Designing a minibinder against Vibrio YafP

The target is YafP, a putative N-acetyltransferase from Vibrio, or possibly one domain of it. Its binding site combines an acidic helix and loop, aromatic side chains on neighboring strands, and a loop near the C-terminus.

Target sequence: MHDEIIITSNQNKFLPTLRQIYLASRTTTFKWLDSKQFCLADFDIDVEGEQIWVALCKGNPVGFISIWEPENFIHHLYISPEYTRKGIGARLLEFVKPRYTRLSLKCMQPNKSALNFYQSHGFISQSQHMDEFGGYHYLTYEE

Starting binder, 63 residues: MSEAEARILVRKFRLRIRQLYGEAAADAVTSELDGDTLTLRASGDREYRVTARNPHALFLIPV

Backbone model:
């Protein structure tokens, strides 16, 4: 029996777990920032106004993708550290690809594994930029 | 860009500035919405412009 992953829209009962996934994933991803500045409530602000799709394993949230729909911009794609390398990120990404005419995202230049992941799923680096947070790629996907 | 969307984006920007530079820096953030262009200022004389045509310039950001 393989792991069954169900993708569904967000619900209030998922929020405590999503906050924890967000905090844990950001701490791991942004090692150059002082993680003491991150808190659980940051999730609520960071996803405000966004469409959230949640990956469930046996009914428990194990990852999510969050989209700022006015710009079809993928703001967050995070998987619980215990469930990485199980294809859940790909499942979430492939779930949202047919729902939007175009998707875009920002990938920081040092994050080579994320860049490789998106490019292997059909995203193309359109441009590169520098801001206060460092260098980044602007990636897009069009079907 | 609607005013409601701009207010949400200002909150996200302020959160990020707090994470990088602390509460005082976040409190000092100012914003101006002129038609379709939202301009955000943070300490250090940095100015960020977000429009419907290039939302990535500010948006955050991971990953």
């Amino acid at each position: 029996m393989h792991d069954e992953i169900i993708i569904t829209s967000n619900q209030n009962k998922f929020l405590p777990t999503l906050r924890q996934i967000y905090l844990a994933s950001r701490t791991t991803t942004f090692k150059w920032l002082d993680s003491k500045q991150f808190c659980l409530a940051d999730f609520d602000i960071d996803v405000e106004g966004e469409q959230i799709w949640v990956a469930l394993c046996k009914g428990n949230p194990v990852g999510f993708i969050s989209i700022w729909e006015p710009e079809n911009f993928i703001h967050h794609l995070y998987i619980s550290p215990e469930y990485t390398r199980k294809g859940i990120g790909a499942r979430l990404l492939e779930f949202v690809k047919p729902r939007y005419t175009r998707l875009s995202l920002k990938c920081m230049q040092p994050n080579k594994s994320a860049l490789n992941f998106y490019q292997s799923h059909g995203f193309i680096s359109q441009s590169q930029h520098m801001d206060e947070f460092g260098g980044y790629h602007y990636l897009t996907y069009e079907e | 860009m609607s005013e409601a969307e701009a207010r949400i984006l200002v909150r996200k920007f302020r959160l990020r500035i707090r994470q990088l530079y602390g509460e005082a820096a976040a409190d000092a953030v100012t914003s101006e919405l002129d038609g379709d262009t939202l301009t955000l200022r943070a300490s250090g004389d940095r100015e960020y412009r977000v429009t419907a045509r290039n939302p990535h310039a500010l948006f955050l950001i991971p990953v």

The binder meets this site with its first helix, its third strand and its tail. Each variant makes a few swaps in the parent sequence, the best design so far. All structures and outcomes are model predictions, untested by experiment.

What happens with I8N and H56F? Predicted affinity is much lower. In the parent, Ile8 rests against target Glu48 and Trp68, while binder His56 hydrogen-bonds to target Tyr136. Asparagine is less hydrophobic and phenylalanine cannot make that bond, but the variant has no reliable placement to show which matters.

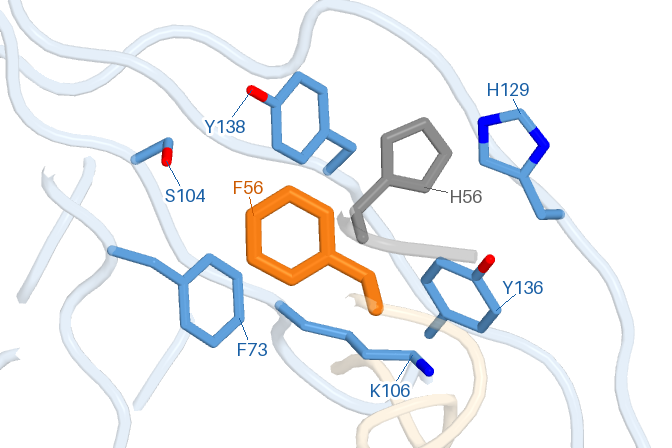
H56F overlaid on the parent's pose near target His129, Tyr136 and Tyr138, with the old side chain gray, the new orange and target residues blue. Each close-up shows one of several predicted models, with close polar atoms joined by dashes; the text goes by what most predictions agree on, which may be fewer bonds.

How do L15Q, F59W and L60M fare? They bring a large predicted loss. Binder Phe59 lies against target Trp68, Phe73 and His75, whereas tryptophan only grazes Lys106. Binder Met60 loses leucine's contact with target Phe133. A new hydrogen bond from binder Gln15 to target Asp46 apparently cannot compensate.

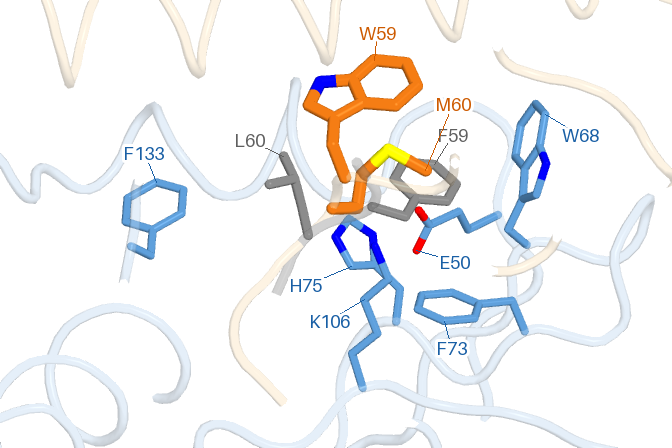
F59W and L60M with target Trp68, Phe73, His75 and Phe133.

What follows from E5Q, Q19R and Y21S? The modelled interaction gets much weaker. Binder Gln5 keeps glutamate's contacts, but Ser21 loses tyrosine's hydrogen bond to target Glu132. Binder Arg19 forms salt bridges with target Asp42 and Asp46, yet replaces a hydrogen bond to target Arg26 with a potentially repulsive positive charge.

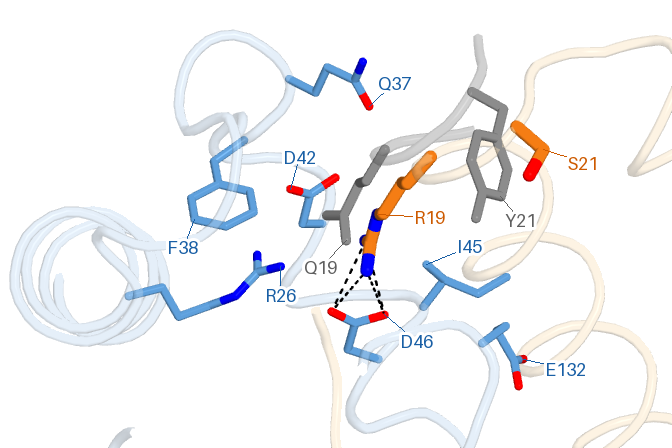
Q19R and Y21S with target Arg26, Asp42, Asp46 and Glu132.

What do L15M and F59Y do? Predicted affinity decreases. Binder Met15 keeps leucine's partners, while Tyr59 loses contact with target Phe73 and a backbone hydrogen bond to target Lys106. Binder His56 also loses its bond to target Tyr136. The added hydroxyl is the likelier cause, though it is not tested alone.

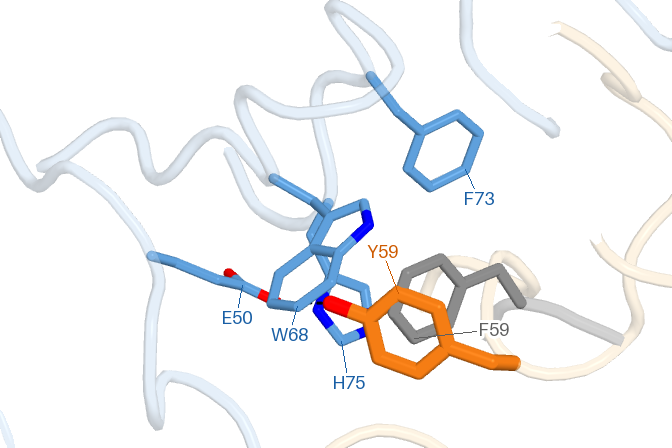
F59Y with target Trp68, Phe73 and His75.

How does the binder respond to E5I, L9W and R11Y? It is far less likely to bind, by the model, and cannot be placed with confidence. The parent's Glu5 and Leu9 touch target Trp68, and its Arg11 pairs with target Glu48. Crowding and the loss of that charge pair are both plausible causes.

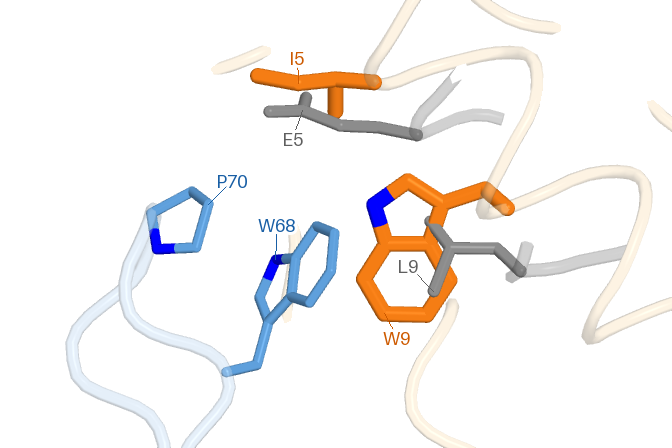
E5I and L9W with target Trp68 and Pro70.

What if Q19R comes with A52F? There is a large predicted loss. The binder shifts, and its Phe52 makes fuller contact with target Glu71 than alanine does. Binder Arg19 gives up glutamine's hydrogen bonds and again sits near target Arg26, consistent with charge repulsion.

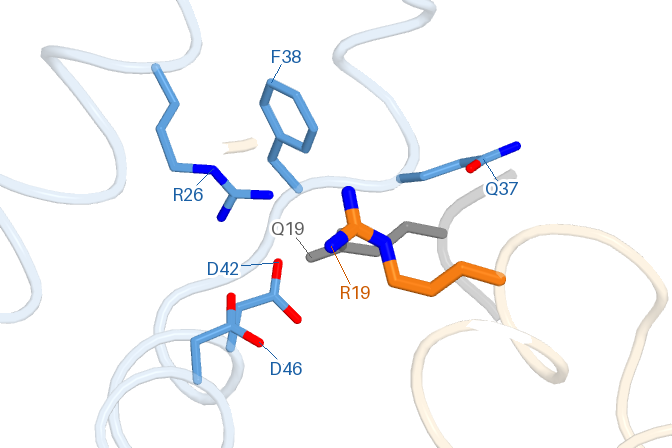
Q19R with target Arg26, Phe38 and Asp42.

What is the effect of K12R and F59M? Predicted affinity decreases sharply. Binder Arg12 preserves lysine's hydrogen bonds to the target backbone and its salt bridge to target Glu50, but no longer leans on target Trp68. Binder Met59 merely brushes target His75, so reduced contact with the aromatic patch may explain the result.

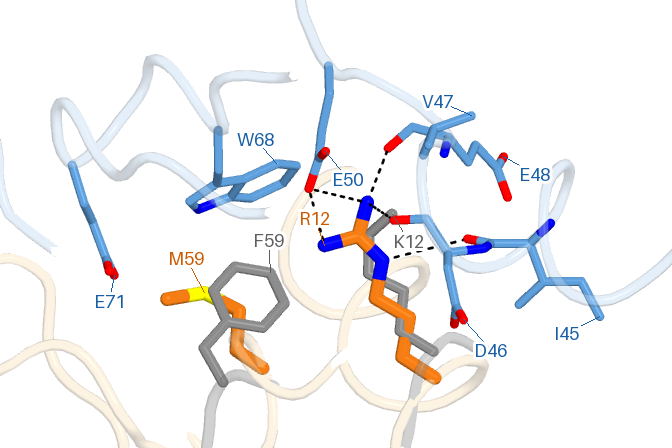
K12R and F59M with target Asp46, Glu48, Glu50 and Trp68.

Where do K12A, R18S and F59M lead? Predicted affinity is far lower, and no dependable pose emerges. Alanine cannot replace binder Lys12's bonds to target Glu50 and the backbone of Ile45, Asp46 and Glu48. Serine cannot reproduce binder Arg18's salt bridge to target Asp42, and the binder's Phe59 ring is gone too. Any of these could contribute.

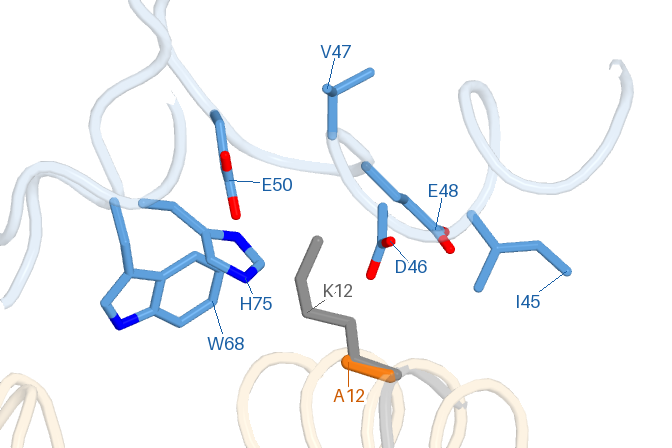
K12A overlaid on the parent's pose, with target Ile45, Asp46, Glu48 and Glu50.

What about L20E, F59I and I61F? Predicted affinity is about the same, and the parent sequence stays. Binder Glu20 and Phe61 keep contact with target Phe133, while binder Ile59 leaves the aromatic patch. Binder Tyr21 gains a hydrogen bond to the backbone of target Glu132, but the contacts do not clearly explain why losing Phe59 is tolerated here.

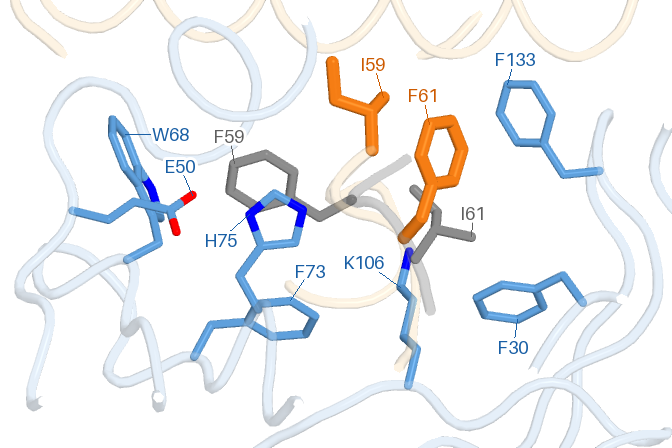
F59I and I61F with target Trp68, Phe73, His75 and Phe133.

How do L9D, K12L and Q19T compare with the parent? The modelled interaction gets far weaker. The binder adopts a different pose, with its Asp9 pairing with target Lys106 and its Leu12 against target Phe73 and His75. The hydrogen bonds made by binder Lys12 and Gln19 disappear, suggesting that they help position the helix.

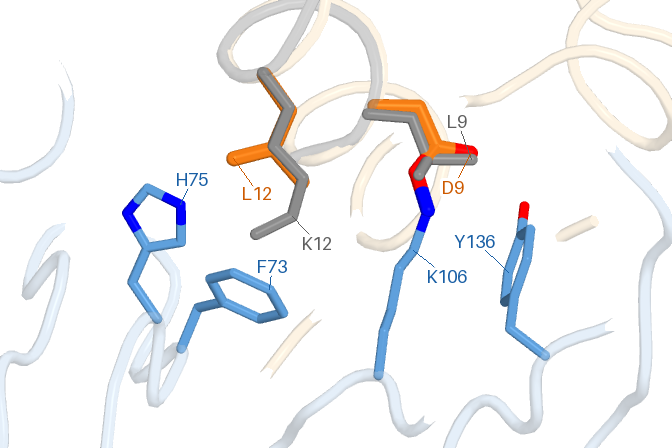
K12L and L9D near target Phe73, His75 and Lys106, with the parent overlaid on the new pose.

What comes of I8F, L9Y and I61L? The model finds binding much less likely and settles on no trustworthy arrangement. In the parent, Ile8 and Leu9 both meet target Trp68, where larger rings may not fit. The effect on binder Ile61's contact with target Phe133 is unknown.

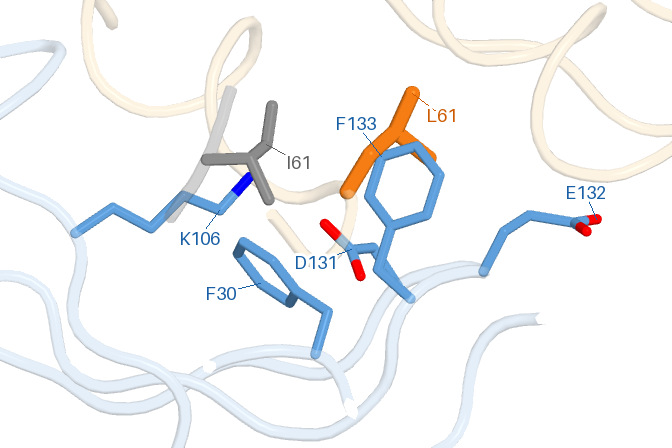
I61L overlaid on the parent's pose, with target Phe30, Lys106 and Phe133.

How do R18Q, A52G and F59Y turn out? Predicted affinity is lower. The binder shifts, and its Gln18 lacks arginine's salt bridge to target Asp42. Binder Tyr59 retains only target His75 of its three ring partners, while Gly52, like alanine, hardly engages the target. Both the missing charge pair and the reduced ring contact may matter.

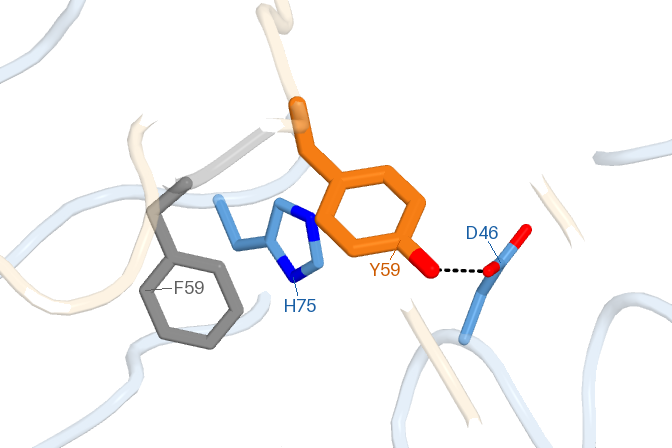
F59Y near target Asp46 and His75, with the parent overlaid on the new pose.

What happens with P55S and V63A? Predicted affinity increases, and this variant becomes the parent sequence. Where binder Pro55 simply rests on target Glu71, serine hydrogen-bonds to both Glu71 and Trp68. Neighboring binder His56 also gains bonds to target Glu71. Serine's hydroxyl and free backbone NH plausibly enable this network. Binder residue 63 makes only light contact before and after, though its share cannot be separated.

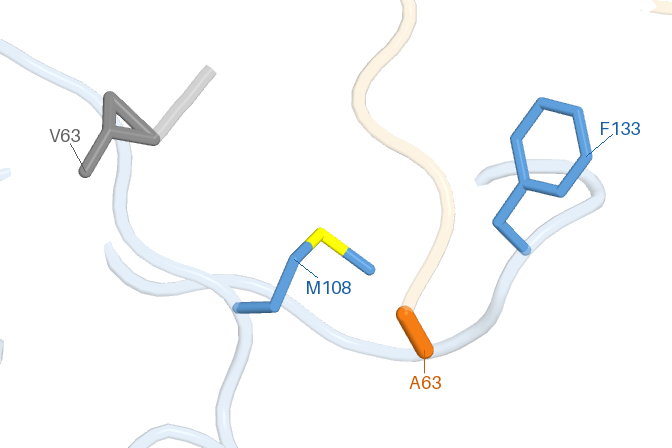
V63A near target Met108 and Phe133, with the earlier binder overlaid on the new pose.

What do H56G, I61Y and P62M do? They produce a large predicted loss. In a shifted pose, binder Tyr61 adds contacts with target Phe30 and Phe133, while binder Met62 leaves those residues for target His76, Leu77 and Tyr118. Binder Gly56 keeps only a backbone bond to target Glu71. Losing histidine's side-chain bond there, and its contacts with target Phe73 and Tyr138, may outweigh the additions.

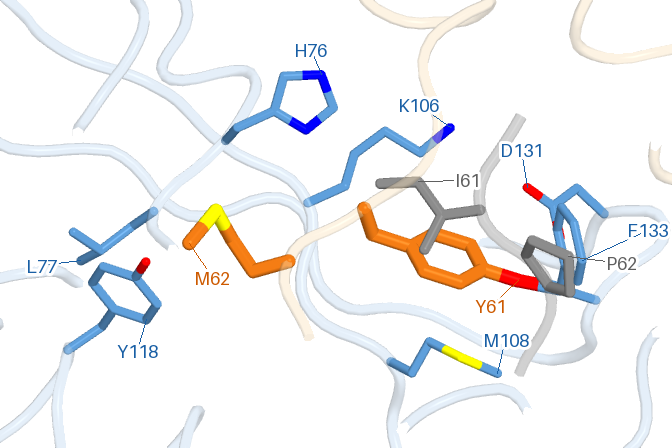
P62M and I61Y near target His76, Leu77, Lys106 and Phe133, with the parent overlaid on the new pose.

How do E5M, R53E and A57E fare? The modelled interaction gets stronger, and all three swaps enter the parent sequence. Binder Glu5 at this stage touches only target Pro70, whereas methionine also reaches Trp68, a suitable surface for a flexible nonpolar chain. Binder Glu53 and Glu57 make only glancing contacts, so Met5 offers the clearest explanation, although it is not isolated.

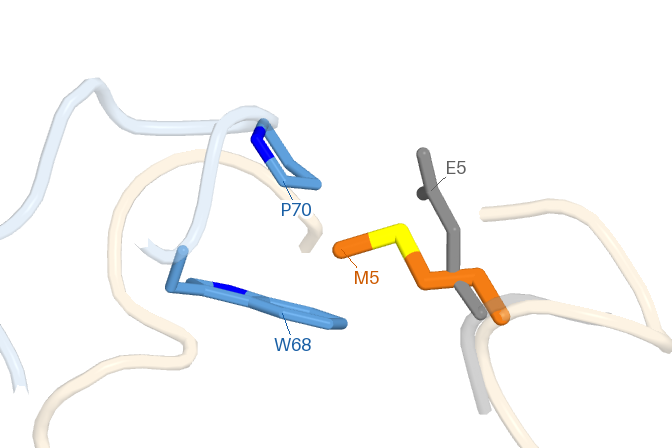
E5M with target Trp68 and Pro70.

What follows from M5E, L60P and A63V? Predicted affinity decreases. Binder Glu5 loses methionine's contact with target Trp68, and binder Pro60 only skims target Phe133, which leucine covers. Binder Val63 stays peripheral, while Arg16 trades target Asp46 for Asp131 and Glu132. Reduced nonpolar contact is a reasonable explanation.

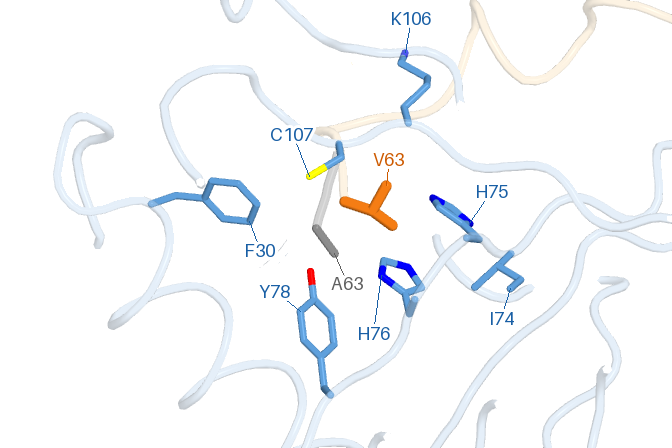
A63V with target His75, Lys106 and Cys107.

What is the effect of I8P, L15M and R46N? Predicted affinity is much lower. Binder Pro8 loses isoleucine's contact with target Trp68 and may distort the helix, while binder Asn46 loses arginine's salt bridge to target Glu132. Binder Met15 again keeps leucine's partners, making it the least likely cause.

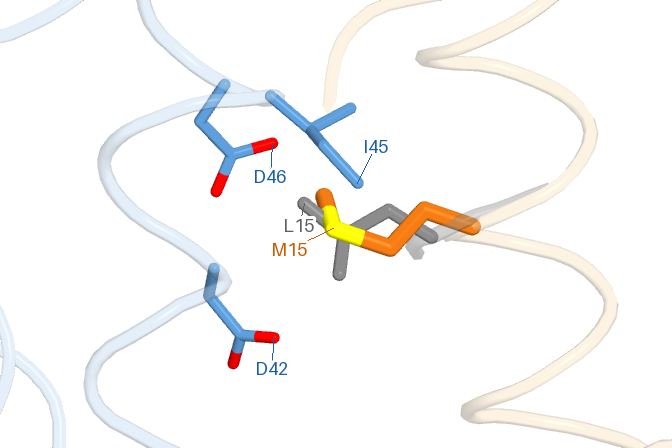
L15M with target Asp42, Ile45 and Asp46.

Where do Y21M and I61E lead? Predicted affinity is essentially unchanged, and neither swap is kept. Binder Met21 exchanges a hydrogen bond to target Glu132 for contact with Phe133. Binder Glu61 leaves target Phe30, touches Met108 and forms a salt bridge with Arg26. These trades may roughly cancel.

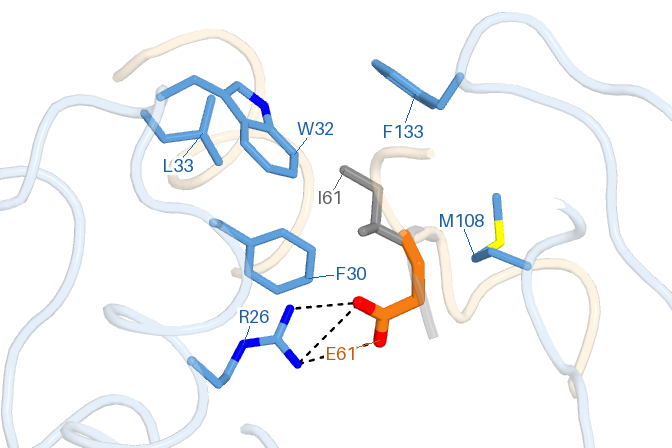
I61E with target Arg26, Phe30 and Met108.

The best design overall carries E5M, R53E, P55S, A57E and V63A. It shows a large predicted gain over the start, and its interface is modelled with confidence.

Final binder: MSEAMARILVRKFRLRIRQLYGEAAADAVTSELDGDTLTLRASGDREYRVTAENSHELFLIPA

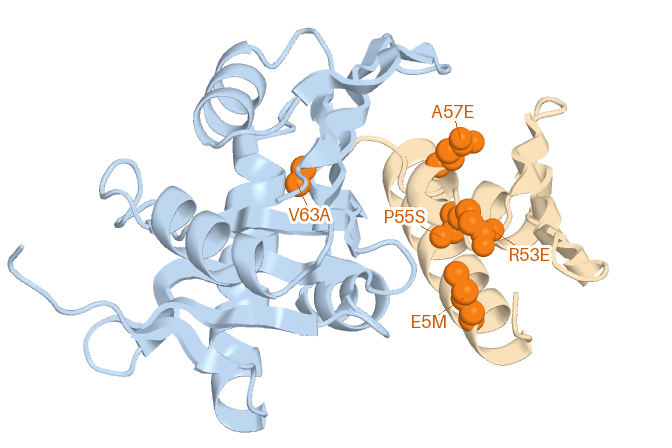
The whole final complex, with the target pale blue, the binder pale orange and side chains that differ from the start as orange spheres.

The predictions favor a binder helix that brings positive charge to the target's acidic stretch: Arg11, Lys12 and Arg18, facing target Glu48, Glu50 and Asp42 respectively. Binder Lys12 also bonds to the target backbone. Near target Arg26, they favor neutral glutamine at binder position 19. Target Trp68 appears to suit the binder's nonpolar, nonaromatic Met5, Ile8 and Leu9.

In the binder's tail, the predictions favor hydrogen-bonding Ser55 and His56 beside target Glu71, and usually Phe59 against target Trp68, Phe73 and His75. Binder Leu20 and Leu60 cover target Phe133, and binder Arg46 pairs with target Glu132. Binder positions 20, 21 and 61 tolerate change in some combinations.

Because the swaps come in groups, these preferences are inferences. On that basis, the predictions argue against replacing binder Lys12 or His56, placing arginine at 19, or putting bulky rings, polar side chains or proline in the helix patch formed by positions 8 and 9.